# Designing a nanobody against CutA

The target is the divalent-cation tolerance protein CutA from Actinomycetes.

Target sequence: MCDDVQPTAAEFVTVQTTVEDEPQAERLAAALLDAGLGACVQVSAVRSFYRWKGEVHDDPEQLLTVKTTAAAVPGIKELLTRDHPYEEPELIVQPILDGSPGYLGWVRENTIAPA

Starting nanobody, numbered sequentially like the target: QVQLVESGGGLVQPGGSLRLSCAASGSDFSYYAKGWYRQAPGKQRELVAHIRSSGKANYADSVKGRFTISRDNAKNTVYLQMNSLKPEDTAVYYCNEAKLFRLGSELDPDLRPLSWGQGTQVTVSS

A model of the two together, with the target as the first chain:
């Protein structure tokens, strides 16, 4: 157990999820932005290699990366549980360790304020 | 939420054809997978075919080569073209909307159903 570092909870995070195609990505990105749950949603094409029922699959997907705050994560989880086209989608939250003050300030300003 | 209405069922002789239609109300017709299921008297409802957001279709082995699922996004309608009909195709046919469990689970007959239509009867007899 290491106690030499006392990291504060990250204020800023990215959230990653994947969908089947661009129309699905566009709908989720719009829903996330409309709900104020992220300042930016980046969409990129990926190839997913994965194993399912003993076989390896190679499928195109669209990766969404949401630039947001830790405070928005519960809302993002609710939205994705309700609206994601997969029953068990990828949903990964990663801390943003550092960034330019102007950019991170912009992320804060464009993400839901605490009540 | 979406409301689904099937039509196009009827009585047909063996070897005949029918085209089922499923009209969906809602602004995001192609977002979730759409499917056709059927239920014969005394049997469990079974998957016949489904079509994913991408347009990829999958079929039960019993109907491959005879049935074709398709959709028209402009009309918010899913179709099932049934050719070379057999008496064992007699059933109530249901349209549904469902989430895939994940990409790659297209043959899972117990997808997470979100809504069902009321059904349309298909009877194949001479």
């Amino acid at each position: 157990m290491c106690d030499d570092v006392q990291p504060t909870a990250a204020e800023f995070v990215t959230v990653q999820t994947t969908v089947e195609d661009e129309p699905q990505a566009e709908r989720l990105a719009a829903a996330l932005l409309d709900a104020g749950l992220g300042a930016c949603v980046q969409v990129s094409a990926v190839r997913s290699f994965y194993r399912w029922k003993g076989e390896v699959h190679d499928d195109p997907e669209q990766l969404l990366t949401v630039k947001t705050t830790a405070a928005a994560v519960p809302g993002i989880k609710e939205l994705l549980t309700r609206d994601h086209p997969y029953e068990e989608p990828e949903l990964i939250v990663q801390p943003i360790l550092d960034g330019s003050p102007g950019y991170l300030g912009w992320v804060r300003e464009n993400t839901i304020a605490p009540a | 939420q979406v409301q689904l209405v099937e039509s196009g069922g009827g009585l047909v002789q063996p070897g005949g054809s029918l085209r089922l239609s499923c009209a969906a109300s809602g602004s995001d017709f192609s977002y979730y997978a759409k499917g056709w299921y059927r239920q014969a008297p005394g049997k469990q409802r079974e998957l016949v075919a489904h079509i994913r957001s991408s347009g990829k279709a999958n079929y039960a082995d019993s109907v491959k080569g005879r049935f074709t699922i398709s959709r028209d996004n402009a009309k918010n309608t899913v179709y099932l073209q049934m050719n070379s009909l057999k008496p064992e195709d007699t059933a109530v046919y249901y349209c549904n909307e469902a989430k895939l469990f994940r990409l790659g689970s297209e043959l899972d007959p117990d997808l997470r159903p979100l809504s069902w239509g009321q059904g349309t009867q298909v009877t194949v007899s001479s």

Every structure and outcome here is a computed prediction, and none has been confirmed by experiment.

## Design 1: Positions 28 and 112

How would binding shift if the binder took on aspartate 28 to tyrosine and arginine 112 to asparagine?

Result: It would probably not shift, so the starting nanobody remains the parent, the best design so far. In CDR1, Tyr28 still lies against target Arg27 but gives up the salt bridge. In CDR3, Asn112 replaces a salt bridge to target Glu87 with a hydrogen bond. The remaining contacts may be enough to compensate.

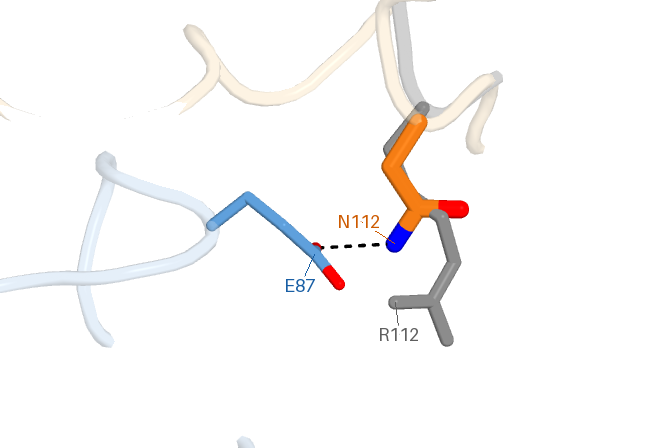
Arginine 112 to asparagine beside Glu87, with the old side chain gray, the new one orange and the target blue. Throughout, dashed lines are the polar contacts of just the one model drawn; the text counts only contacts that most of the models share.

## Design 2: Position 103

Does binding survive leucine 103 to arginine intact?

Result: Yes, and it is predicted to improve. This CDR3 leucine sits against target Glu20, Asp59, Glu61 and Tyr86, acidic company for a hydrocarbon. Arginine forms salt bridges with target Glu61 and Glu90 while resting against Tyr50 and Tyr86, so matching charge probably explains the gain. This becomes the parent.

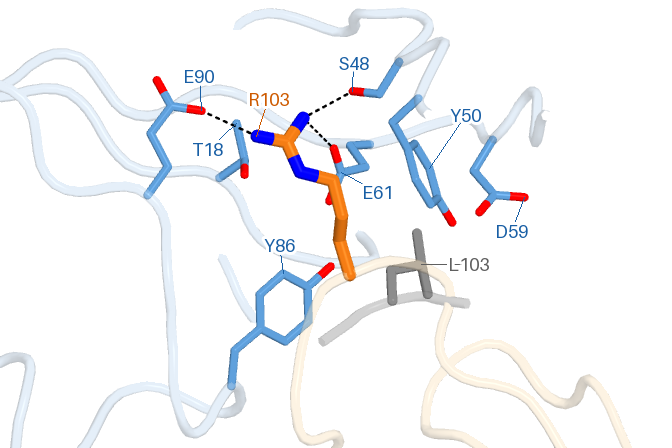
Leucine 103 to arginine among target Tyr50, Glu61, Tyr86 and Glu90.

## Design 3: Positions 52 and 53

Is the variant with arginine 52 to threonine and serine 53 to arginine going to bind worse?

Result: Yes, the model expects worse binding, and the parent stays. In CDR2, Thr52 hardly reaches target Glu20, with which Arg52 forms a salt bridge. Arg53 upgrades a hydrogen bond with target Asp21 to a salt bridge, but the binder also loses backbone hydrogen bonds from Ser54 and Arg103. Either substitution could be responsible.

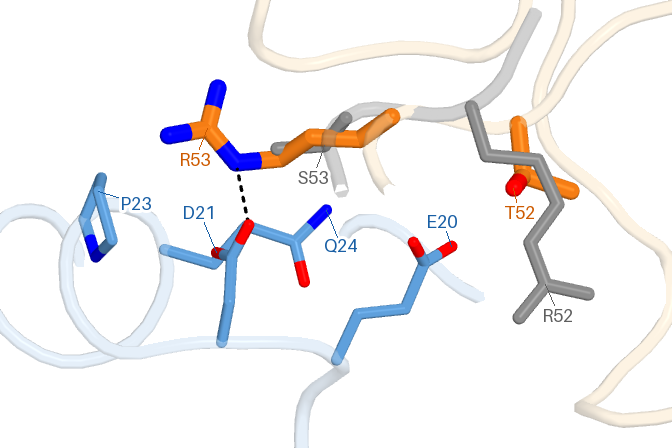
Arginine 52 to threonine and serine 53 to arginine near target Glu20, Asp21 and Gln24.

## Design 4: Position 109

What is the likely effect of proline 109 to glutamate?

Result: Likely a gain in predicted binding. This CDR3 proline makes no lasting contact, whereas glutamate forms a salt bridge with target Lys53. The binder's Arg103 and Gly104 also gain hydrogen bonds to target Thr18 and Trp52, respectively, suggesting that the loop settles more closely. Glu109 is carried forward.

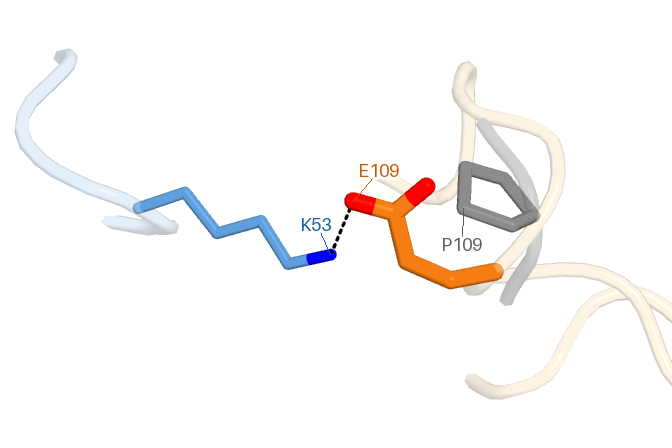
Proline 109 to glutamate beside target Lys53.

## Design 5: Position 99

How would binding shift with lysine 99 to serine?

Result: It would likely weaken sharply, and the parent stays. Lys99 in CDR3 hydrogen-bonds to the backbone of target Thr81 and Gln-free stretch at His84, at the end of a helix, and lies along Pro85 and Tyr86. Serine is probably too short to do this, and the model finds no reliable placement for the binder.

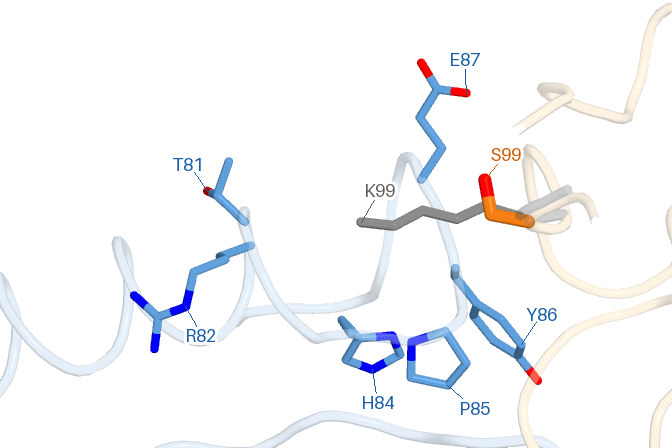
Lysine 99 to serine near target Thr81, His84, Pro85 and Tyr86.

## Design 6: Positions 100 and 110

Does binding survive leucine 100 to glycine and aspartate 110 to asparagine intact?

Result: No, it is predicted to weaken, and neither CDR3 substitution is kept. Gly100 retains the backbone hydrogen bonds to target Pro85 and Glu87 but loses leucine's contact with Tyr86. Asn110 drops a salt bridge to target Lys53. The binder's Phe101 also loses its backbone pairing, perhaps because glycine loosens the loop.

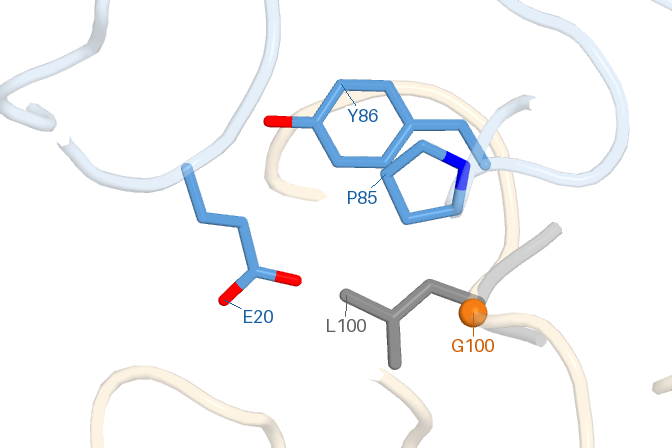
Leucine 100 to glycine near target Pro85 and Tyr86.

## Design 7: Position 104

Is the glycine 104 to arginine variant going to bind worse?

Result: Yes, worse by prediction, so glycine stays. Arginine gains a salt bridge to target Asp59 but forfeits glycine's backbone hydrogen bonds to Tyr50 and Trp52. Next door in CDR3, Arg103 loses its bridge to target Glu90. A large side chain seems to disturb the loop's fit.

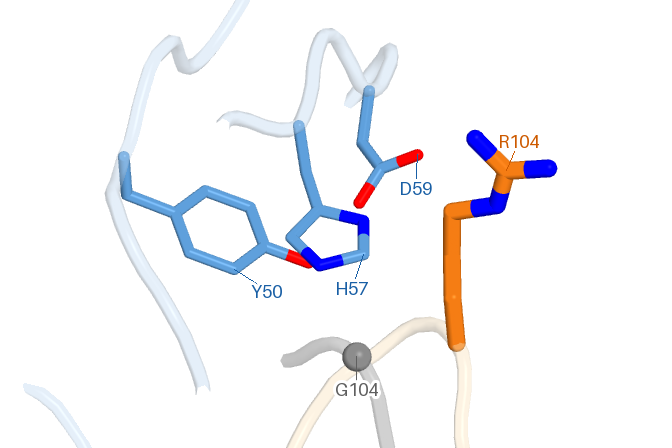
Glycine 104 to arginine near target Tyr50, His57 and Asp59, with the old binder laid onto the new pose.

## Design 8: Position 99

What is the likely effect of lysine 99 to valine?

Result: Likely a large loss in predicted binding, with no dependable model of the complex, so lysine stays. Valine is hydrophobic and serine polar, yet both fare badly. Both lack the long reach and charged amine that presumably let lysine engage the backbone of target Thr81 and His84.

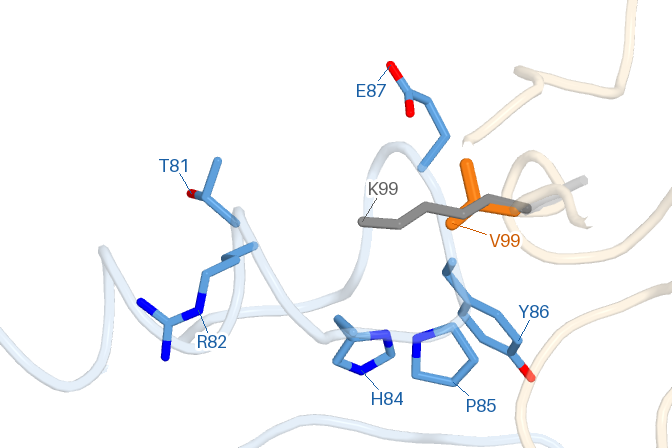
Lysine 99 to valine near target Thr81, His84 and Pro85.

## Design 9: Positions 101 and 112

How would binding shift with phenylalanine 101 to tyrosine and arginine 112 to asparagine?

Result: It would likely weaken, leaving the parent in place. Tyr101 keeps phenylalanine's contacts with target Trp52, Glu87 and Glu88, including the backbone pairing. Asn112 again trades its salt bridge to target Glu87 for a hydrogen bond. That trade is tolerated in design 1, so the contacts do not settle the cause.

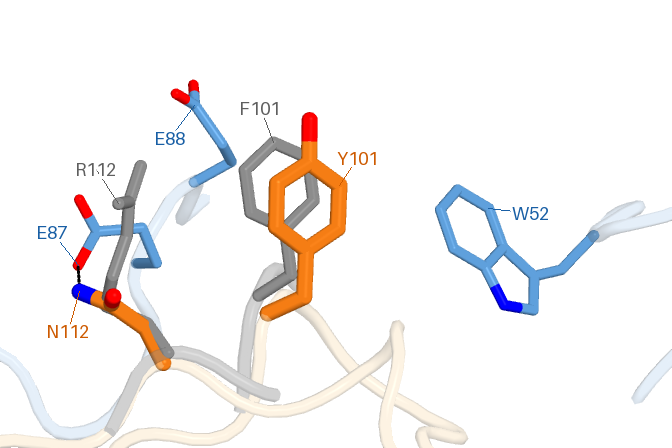
Phenylalanine 101 to tyrosine and arginine 112 to asparagine near target Trp52, Glu87 and Glu88.

## Design 10: Positions 101 and 102

Does binding survive phenylalanine 101 to leucine and arginine 102 to glycine intact?

Result: Yes, and the model expects it to improve, so both are carried forward. Leu101 preserves phenylalanine's contacts, while Gly102 only grazes target Trp52 and Glu88, which arginine leans against. The binder's Asp110 gains a hydrogen bond to target Trp52, though Gly104 loses one to Tyr50. Less bulk may help CDR3 settle, but the contacts offer no clear explanation.

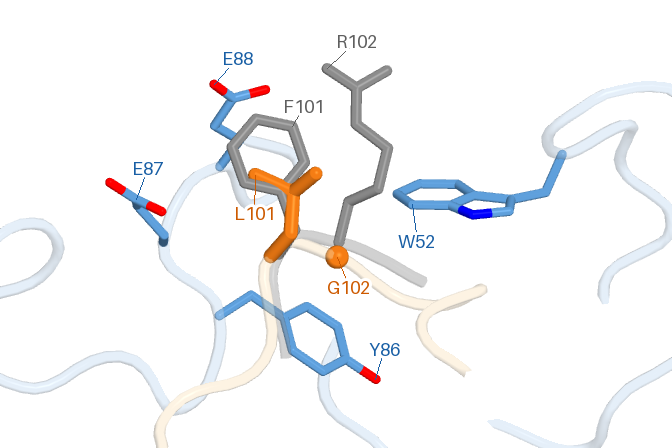
Phenylalanine 101 to leucine and arginine 102 to glycine near target Trp52, Tyr86 and Glu88.

## Design 11: Position 106

Is the glutamate 106 to lysine variant going to bind worse?

Result: No, it is predicted to bind about equally, and the parent stays. This CDR3 glutamate just brushes target His57, while lysine finds a salt bridge with target Glu55. Water competes for exposed charges, which may be why the new pair adds little.

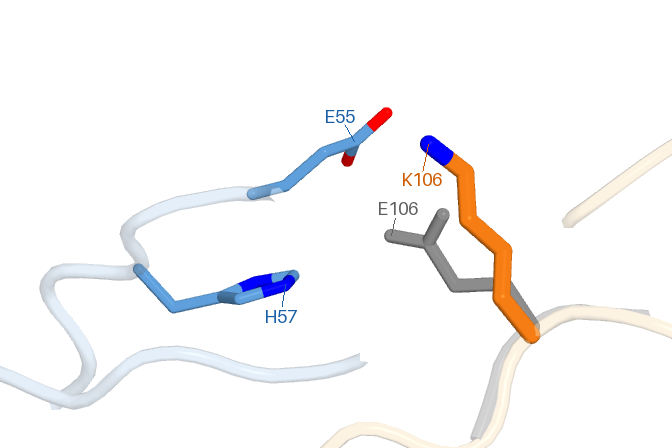
Glutamate 106 to lysine near target Glu55 and His57.

## Design 12: Positions 54 and 103

What is the likely effect of serine 54 to lysine and arginine 103 to tryptophan?

Result: Likely a large loss in predicted binding, and neither is kept. Lys54 in CDR2 gives up serine's hydrogen bond to target Glu20 and rests against Asp21. Trp103 contacts target Tyr50, Trp52 and Tyr86 but cannot form arginine's salt bridges to Glu61 and Glu90. Losing that charge is a plausible cause, though the substitutions are not separated.

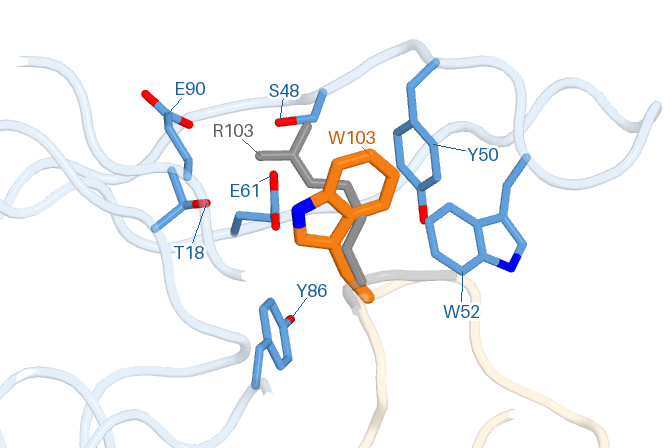
Arginine 103 to tryptophan among target Tyr50, Trp52, Glu61, Tyr86 and Glu90.

## Design 13: Position 104

How would binding shift with glycine 104 to tryptophan?

Result: It would likely weaken, so glycine stays again. The new ring lies against target Trp52, but glycine's backbone hydrogen bond to that residue disappears, as does the contact from the binder's Leu101. As with arginine, bulk appears to cost a close backbone approach.

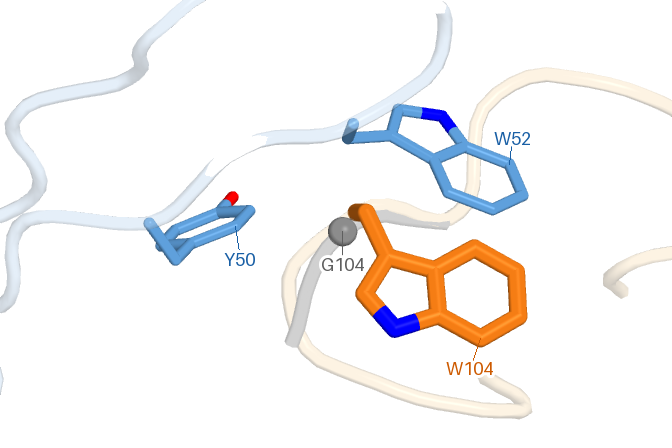
Glycine 104 to tryptophan beside target Tyr50 and Trp52.

## Design 14: Positions 31 and 105

Does binding survive tyrosine 31 to phenylalanine and serine 105 to glycine intact?

Result: No, it weakens in the prediction, and the parent stays. Phe31 in CDR1 still contacts target Gln24, Arg27 and Pro85 but loses tyrosine's hydrogen bond to the Asp83 backbone, which the binder's Tyr32 takes over. Gly105 in CDR3 gives up a faint contact with target Trp52. These small changes do not clearly explain the loss.

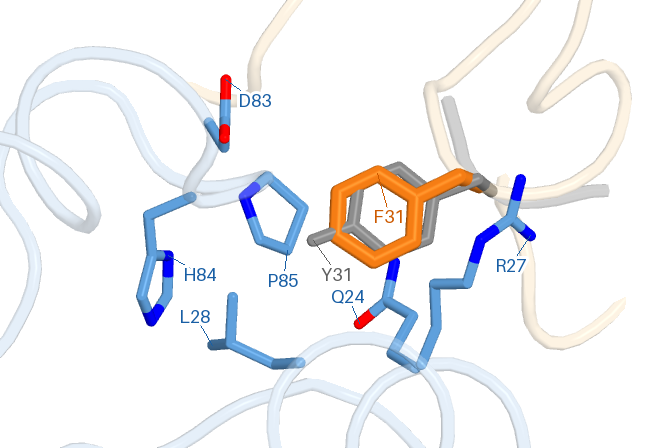
Tyrosine 31 to phenylalanine near target Gln24, Arg27, Asp83 and Pro85.

## Design 15: Positions 31 and 107

Is the variant with tyrosine 31 to methionine and leucine 107 to aspartate going to bind worse?

Result: No, it is predicted to bind better and becomes the parent. Flexible Met31 keeps the contacts with target Gln24, Arg27 and Pro85 and also reaches Leu28, while the binder's Tyr32 again takes over the bond to target Asp83. In CDR3, Leu107 has no steady partner, but Asp107 forms a salt bridge with target Lys53. Either or both may help.

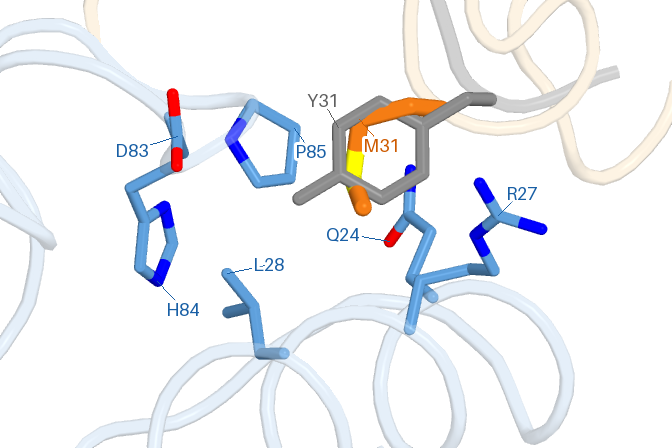
Tyrosine 31 to methionine near target Gln24, Arg27, Leu28 and Pro85.

## Design 16: Position 103

What is the likely effect of arginine 103 to leucine?

Result: Likely a loss in predicted binding, so arginine stays. Leucine still touches target Tyr50, Glu61 and Tyr86, but the salt bridges to Glu61 and Glu90 and the backbone bond to Tyr50 vanish. This mirrors design 2 and supports a need for positive charge here.

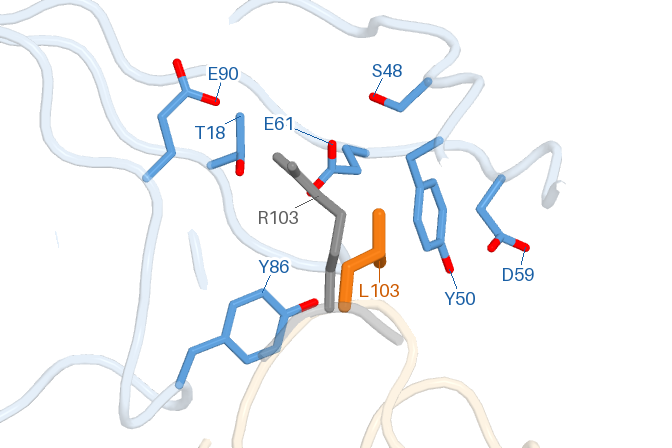
Arginine 103 to leucine among target Tyr50, Glu61, Tyr86 and Glu90.

## Design 17: Position 107

How would binding shift with aspartate 107 to asparagine?

Result: It would likely weaken, so aspartate stays. Asparagine is similar in size but neutral, and loses touch with target Lys53. The binder's Arg103 also switches a salt bridge from target Glu61 to Asp59. The charge at 107 appears to matter and probably contributes to the gain in design 15.

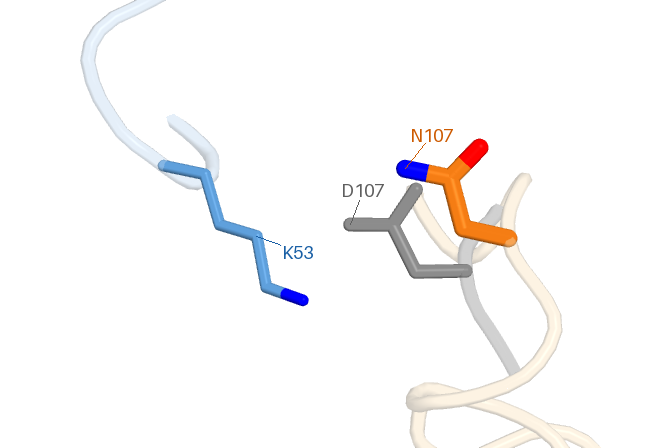
Aspartate 107 to asparagine beside target Lys53.

## Design 18: Position 54

Does binding survive serine 54 to alanine intact?

Result: Yes, it is predicted to stay about the same, and the parent is retained. Alanine rests against target Glu20 and Asp21 without serine's hydrogen bond to Glu20, and the binder's Ser53 loses bonds to target Glu20 and Gln24. These CDR2 hydrogen bonds seem to contribute little.

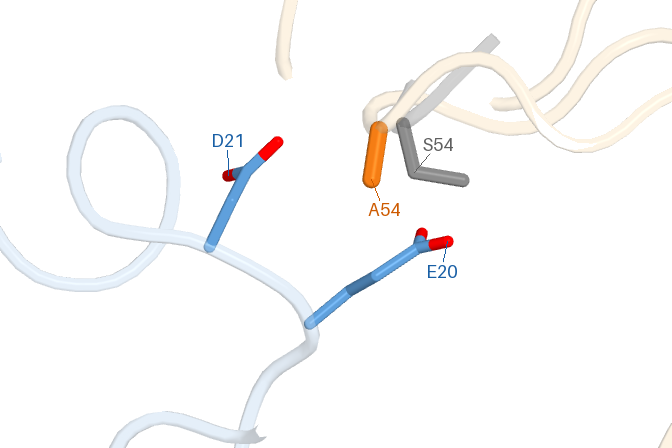
Serine 54 to alanine beside target Glu20 and Asp21.

## What this target wants

The best design overall is design 15, which carries Met31, Leu101, Gly102, Arg103, Asp107 and Glu109. It is predicted to bind far better than the starting nanobody, with a confidently modelled interface.

Final sequence: QVQLVESGGGLVQPGGSLRLSCAASGSDFSMYAKGWYRQAPGKQRELVAHIRSSGKANYADSVKGRFTISRDNAKNTVYLQMNSLKPEDTAVYYCNEAKLLGRGSEDDEDLRPLSWGQGTQVTVSS

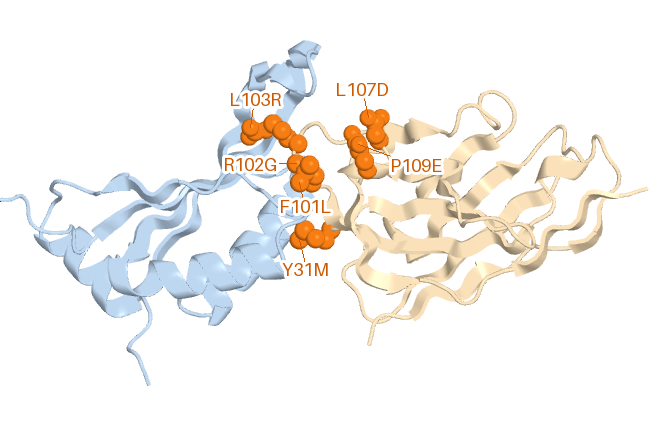
The whole final complex, with the target pale blue, the binder pale orange and side chains that differ from the start as orange spheres.

The predictions favor an interface carried mainly by CDR3. The binder's Lys99 reaches the target backbone at Thr81, Arg82 and His84, and shortening it is especially costly. Leucines at binder positions 100 and 101 pair their backbones with the target's Pro85 to Glu88 stretch. Position 103 favors arginine, facing target Glu61 and Glu90, with glycine on either side. Acidic side chains at 107 and 109 join Asp110 around target Lys53.

Outside CDR3, the favored design sets Met31 against target Leu28 and Pro85 and keeps Arg52 paired with target Glu20, though neither is tested alone. Binder position 54 tolerates alanine, and 106 tolerates either charge.

The predictions argue against short side chains at binder position 99, uncharged ones at 103 or 107, and bulk at 104. They also caution against adding a salt bridge or aromatic contact at the expense of the loop's backbone hydrogen bonds.